Side-chain recognition between a minibinder and a periplasmic protein

The target is a periplasmic protein, or possibly one domain of it, with this sequence: MQILFPNESPEYSGRELTLAFPALVDGQRVECMITAEALEDHFGAASPRLEDVVGAFHTHRERIEAATRRLLSETSAQCVMLRSGYVRFYEANWRA

Its site is a mostly helical surface where aromatic side chains lie among charged and polar ones. The starting design is a helical minibinder of 90 residues: MSKKEKVKRFENAMKENFDPYLSPEQIDRLVKVVERVIEAESEEEKERIIEEVKAELETLRDTLLRHGFSKREVDEGFELIIFITRSLAQ

Predicted structure:
């Protein structure tokens, strides 16, 4: 399974409180999302406002993509949403 | 991917994500019930066994809380495991 993340600007949904960004899984486009809560809890977003969540995403994009890569790899899903608790499990070095 | 390979992927994911917190026996019990979901032939049977997966996950709650996971983190981690299980069982 080959997973790549195009360097495209994310799309924010204030209704859903999610920030969407693309991945390519074996050449196929997959929609990835991260919740505003995850961005607040783990990536320094001060609020769920657009400017705060987009800023946190850009600052920590590599970390977010690494966690998303694990979620895509473990689920083989065509669409994924990275929740705050998922980040805790994936990023803690698994407390190593 | 064969059913055997799916079970191995699940086991590897649990070891990678939980090895410092869960005993090998705890991981093995979870893997065995998830294997039954993957091997099930009907969606109805899969959903019945997923209830057993949820019950097995609840046996792990206190262990995770003692390791500093919050209640929400445990709940979402269990959601993640069930999501992985359903995805592999497709």

From the binder's first helix, F18 touches target F89, while E16 and N17 make polar contacts with target R70. From its fourth helix, L80 rests on target Y86 and Y90, and R72, E73 and E79 form salt bridges with the target. All structures and binding effects described here, however plausible, are computed predictions and have not been measured. Each candidate is made from the baseline, the best design so far, and compared with it.

The first candidate carries N17H in the first helix, where the asparagine hydrogen-bonds to target R70 and lies against Y90. Predicted binding is essentially unchanged, and the baseline stays. The histidine still touches target Y90 but bonds to E74, so one polar contact seems to substitute for another.

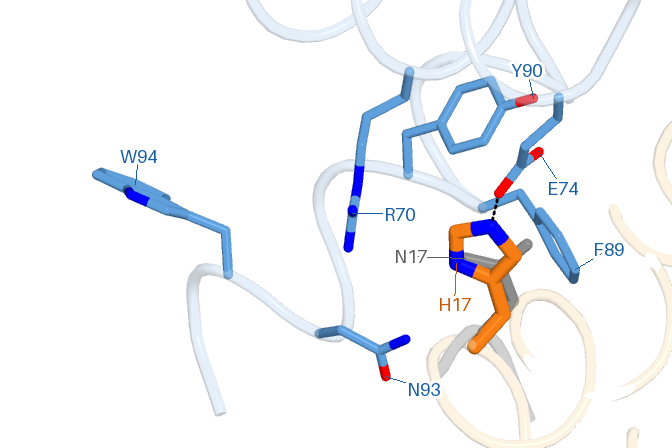
N17H near target R70, E74 and Y90, with the old side chain in gray, the new one in orange and target residues in blue. Each close-up shows one of several predicted models, with close polar atoms joined by dashes; some don't hold up in repeat predictions, and the text doesn't count them.

F69W alters the loop before the fourth helix, where the phenylalanine rests on target R88 and F89. The result is a large predicted gain, and this candidate becomes the baseline. Tryptophan keeps both partners. Binder M14 and N17 now reach target F89, and binder H67 makes a backbone hydrogen bond with target R88, although binder A13 eases away from target E74. The broader ring probably seats this region more snugly.

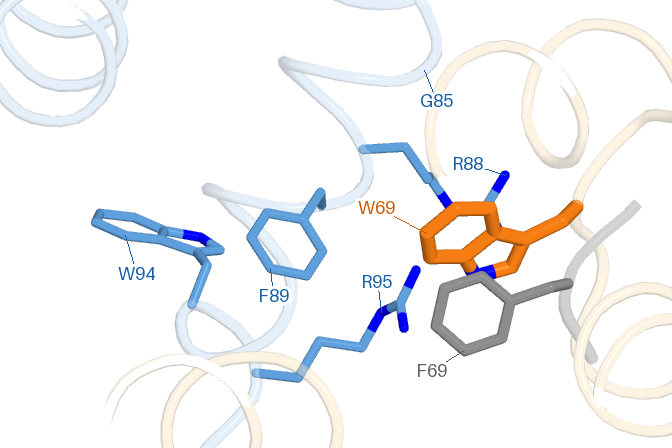
F69W beside target R88 and F89.

In the first helix, F18D replaces a ring that touches target F89. A predicted loss follows, and the change is dropped. The aspartate finds no lasting partner, and the salt bridge from binder E79 to target R83 disappears. New contacts elsewhere, including binder I81 with target F89, apparently cannot make up for the missing ring.

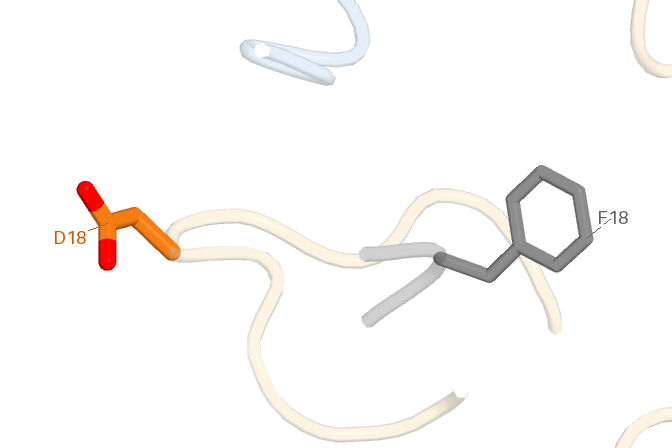
F18D, with the old binder laid onto the new pose and no target residue near enough to draw.

The next candidate, I84R, changes a fourth-helix residue that lies against target E74. It suffers a large predicted loss, and no reliable bound arrangement emerges. Arginine might seem a natural partner for glutamate, but a long, charged chain may be hard to accommodate where a compact hydrophobic one sat.

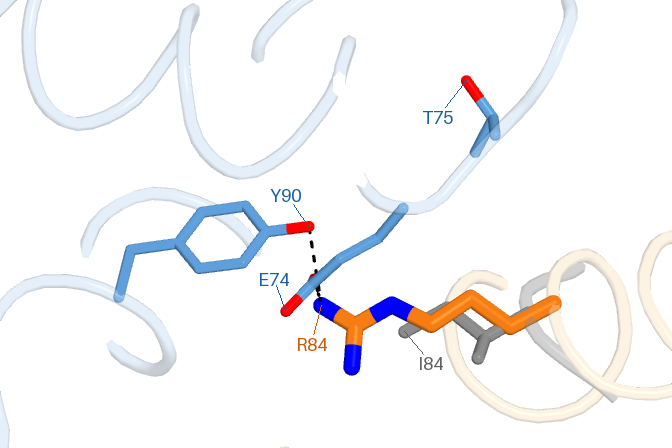
I84R with target E74, T75 and Y90.

E73I replaces a fourth-helix glutamate that forms a salt bridge with target R88, hydrogen-bonds to H42 and S84, and touches G85, while lying close to the like-charged D41. The predicted loss is large. The modelled complex is too uncertain to read, but isoleucine can make none of those polar bonds, which likely matter more than any repulsion from target D41.

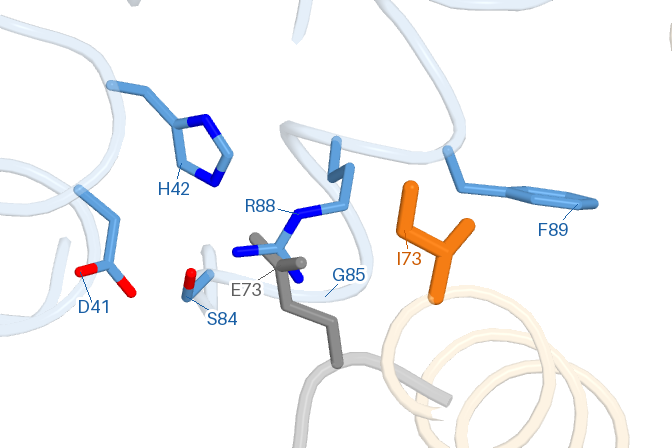
E73I among target D41, H42, S84 and R88.

W69E and S87F come together. The loop tryptophan lies on target R88 and F89, and the fourth-helix serine touches target T75 and bonds to its backbone. The pair brings a large predicted loss and leaves the binder's placement unsettled. Removing the aromatic surface, crowding the serine's position, or both could be responsible.

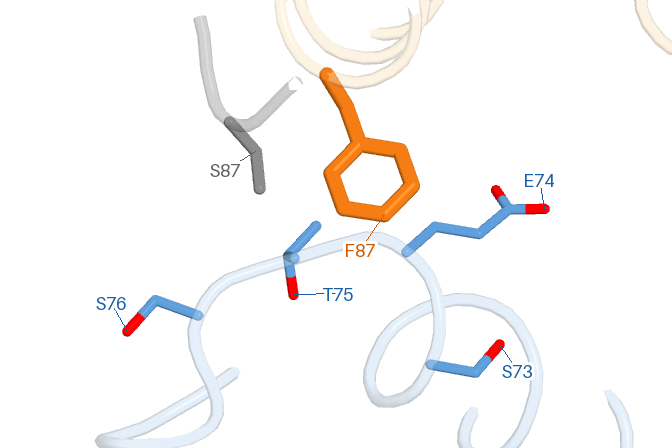
S87F near target S73, E74, T75 and S76.

Another candidate combines R72E and E73W in the fourth helix. The arginine forms salt bridges with target E37 and D41, and the glutamate engages target H42, S84 and R88. Here the outcome is a large predicted loss, with no dependable model of the complex. One change points an acid toward acids and the other removes a salt bridge while adding bulk, so spoiled charge pairing is a reasonable explanation, though their shares cannot be separated.

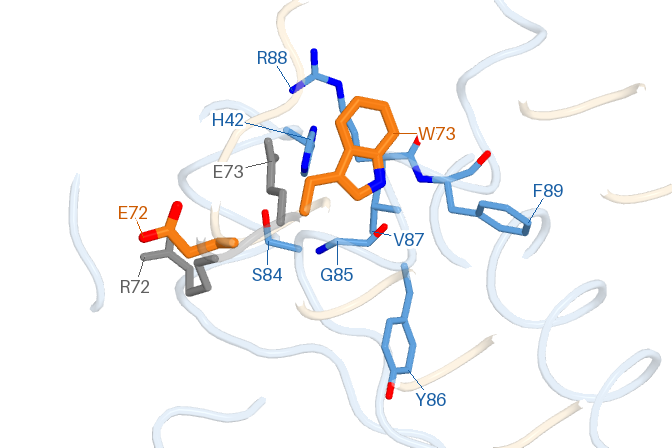
E73W and R72E, with the variant laid onto the earlier design's pose, near target H42, S84 and R88.

A13I changes a first-helix alanine that only grazes target E74 and F89. It yields a large predicted gain and joins F69W in the baseline. Isoleucine settles against both target residues, and binder I81 also reaches target F89, while binder I84 loses touch with target E74. The branched side chain probably fills space that alanine leaves open beside the aromatic ring.

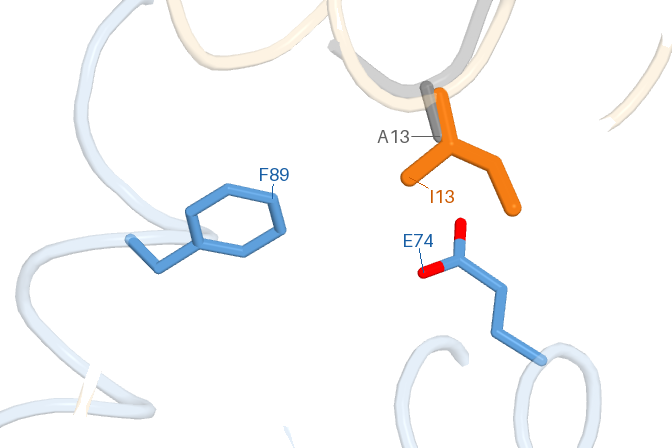
A13I with target E74 and F89.

N17Y returns to the first-helix asparagine, which in this baseline rests on target F89. The candidate shows a predicted loss and is set aside. Yet tyrosine hydrogen-bonds to target R70 and lies against R70, F89 and Y90. Binder E73 does part from target S84, but the contacts do not clearly explain the result. Touching more of the target need not mean fitting it better.

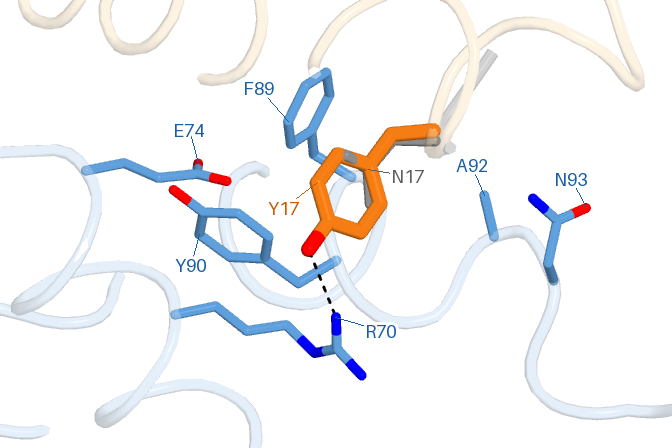
N17Y beside target R70, F89 and Y90.

In the fourth helix, L80I alters the leucine nestled among target Y86, F89 and Y90. Although the two side chains are isomers, the predicted loss is large. Isoleucine keeps all three partners and adds target L71, so lost contacts are no explanation. Its branch sits closer to the backbone, which may suit the helix or the space between the rings less well.

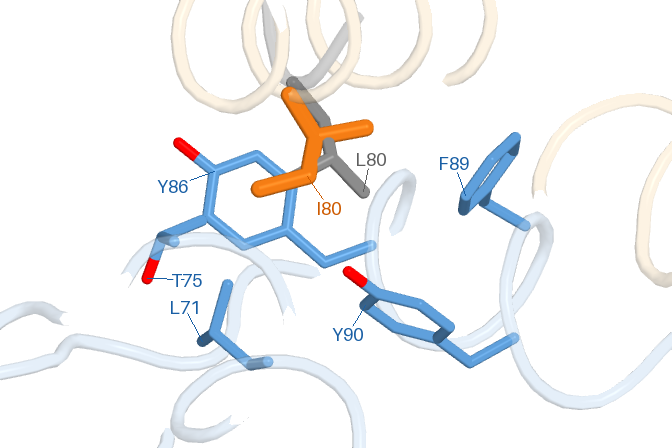
L80I among target L71, Y86, F89 and Y90.

G68D changes a loop glycine whose backbone hydrogen-bonds to target R88. There is no appreciable predicted gain or loss, and glycine stays. The bond survives, as a backbone interaction can when the side chain changes, and the aspartate forms no salt bridge with the arginine. Binder R72 loses its salt bridge to target E37, and binder E73 its hydrogen bond to target S84, without evident net cost.

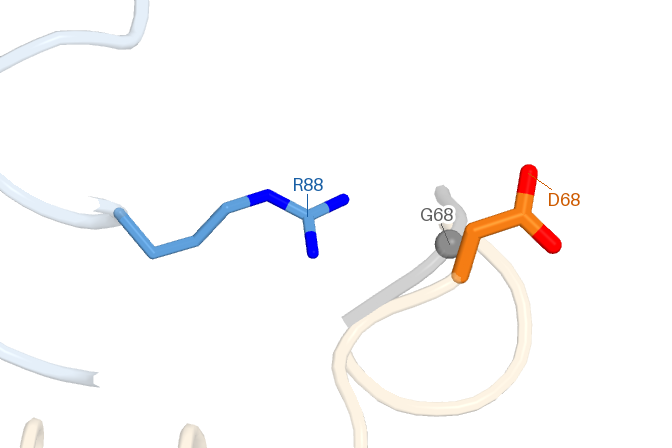
G68D next to target R88.

The next candidate pairs D19G, at a first-helix position with no lasting target contact, with F83L, where the fourth-helix ring leans on target T75. Together they give a predicted gain, and both enter the baseline. Glycine makes no steady contact either, and leucine only brushes target T75 and Y86, but binder N17 acquires a hydrogen bond to the backbone of target F89. A small adjustment in how the helices sit may be the cause, and neither change can be credited alone.

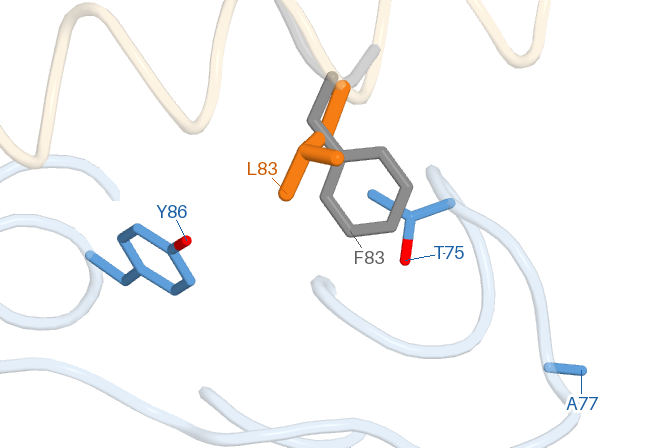
F83L near target T75, A77 and Y86.

N17H now appears with W69F. The asparagine bonds to target R70 and the backbone of F89, and the tryptophan covers target R88 and F89. This combination produces a predicted loss. Histidine bonds to target E74 and touches R70, F89 and Y90, and phenylalanine keeps the tryptophan's partners. However, binder I13 and M14 leave target F89, and binder H67 loses its bond to target R88. The earlier single changes point to the smaller ring as the likelier cause, though histidine may behave differently in this baseline.

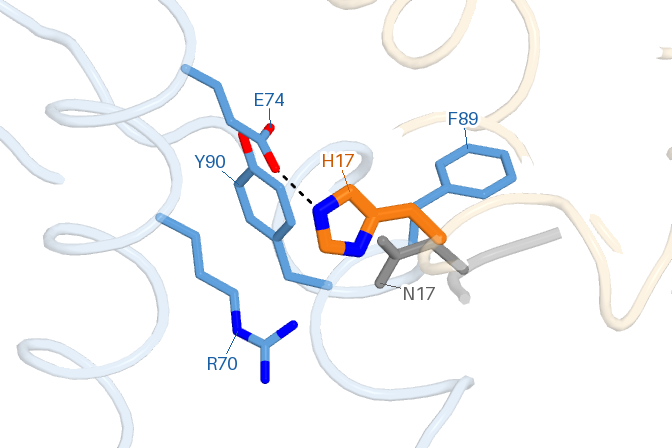
N17H with target R70, E74, F89 and Y90.

L80W revisits the leucine that meets target Y86, F89 and Y90. A large predicted loss results, and the binder can no longer be placed with confidence. Tryptophan is probably too bulky here. Taken with L80I, this suggests that the position depends on shape as well as hydrophobicity.

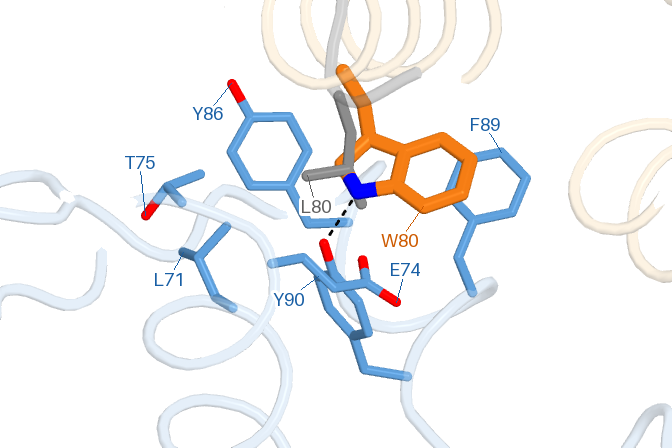
L80W among target L71, Y86, F89 and Y90.

N17R is combined with E76P. The asparagine engages target R70 and F89, while the fourth-helix glutamate lies on target R83, G85 and Y86 and bonds to the backbone of S84 and G85. The candidate incurs a large predicted loss. Arginine bonds to the backbone of target Y90 but brings positive charge close to target R70, which loses its salt bridge with binder E16. Proline still touches target R83 and Y86, but gives up the hydrogen bonds and may distort its helix. Either change could account for the loss.

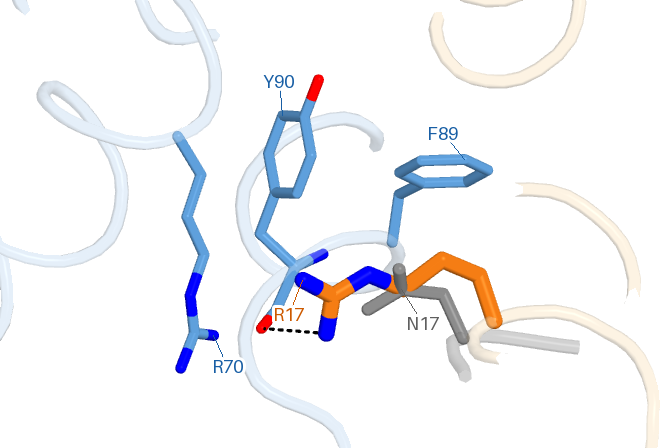
N17R beside target R70, F89 and Y90.

E51Q changes a third-helix residue with no persistent target contact. Predicted binding stays about level, and the change is not kept. Glutamine likewise finds no partner, so the charge here probably matters little to recognition.

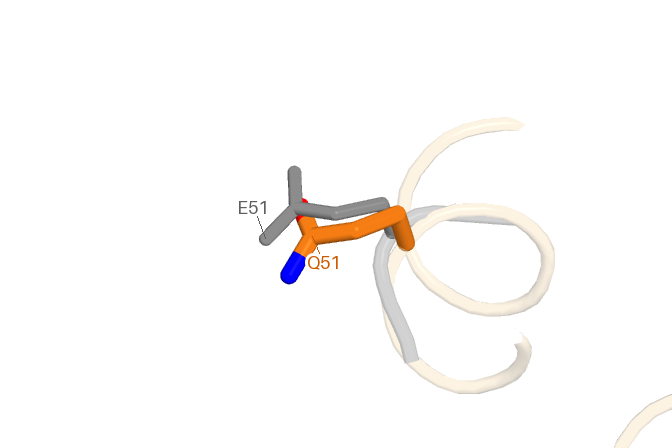
E51Q, with no target residue close enough to be shown.

The best design overall carries A13I, D19G, F69W and F83L. It shows a large predicted gain over the start, with a confidently modelled interface. Its sequence is: MSKKEKVKRFENIMKENFGPYLSPEQIDRLVKVVERVIEAESEEEKERIIEEVKAELETLRDTLLRHGWSKREVDEGFELIILITRSLAQ

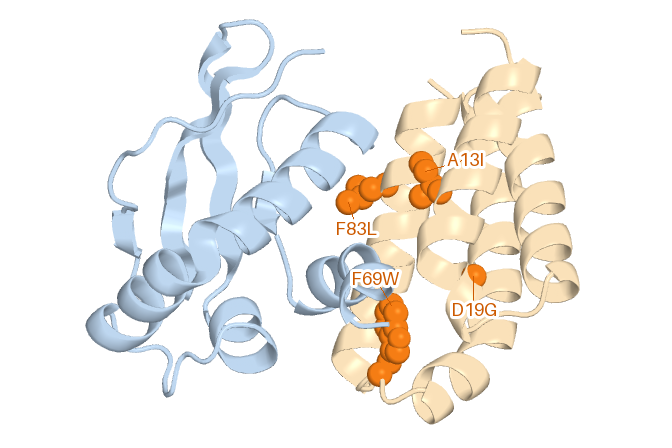
The whole final complex, with the target in pale blue, the binder in pale orange and side chains that differ from the start as orange spheres.

The predictions favor a binder that surrounds target F89 and its aromatic neighbors with well-fitted hydrophobic side chains. On the binder, that means isoleucine at 13, phenylalanine at 18, tryptophan at 69 and leucine at 80, with isoleucine retained at 84 against target E74. Glycine at 19 and leucine at 83 are supported only as a pair.

Around this core, the predictions favor complementary polar groups, most clearly glutamate at binder position 73 facing target H42 and R88. Binder R72, E76 and S87 also appear worth keeping, though each is changed only alongside another residue. Asparagine suits binder position 17, where histidine is tolerated in the starting design. The models argue against charge at binder positions 18 and 84, tyrosine at 17, a hydrophobic residue at 73, and isoleucine or tryptophan in place of the leucine at 80.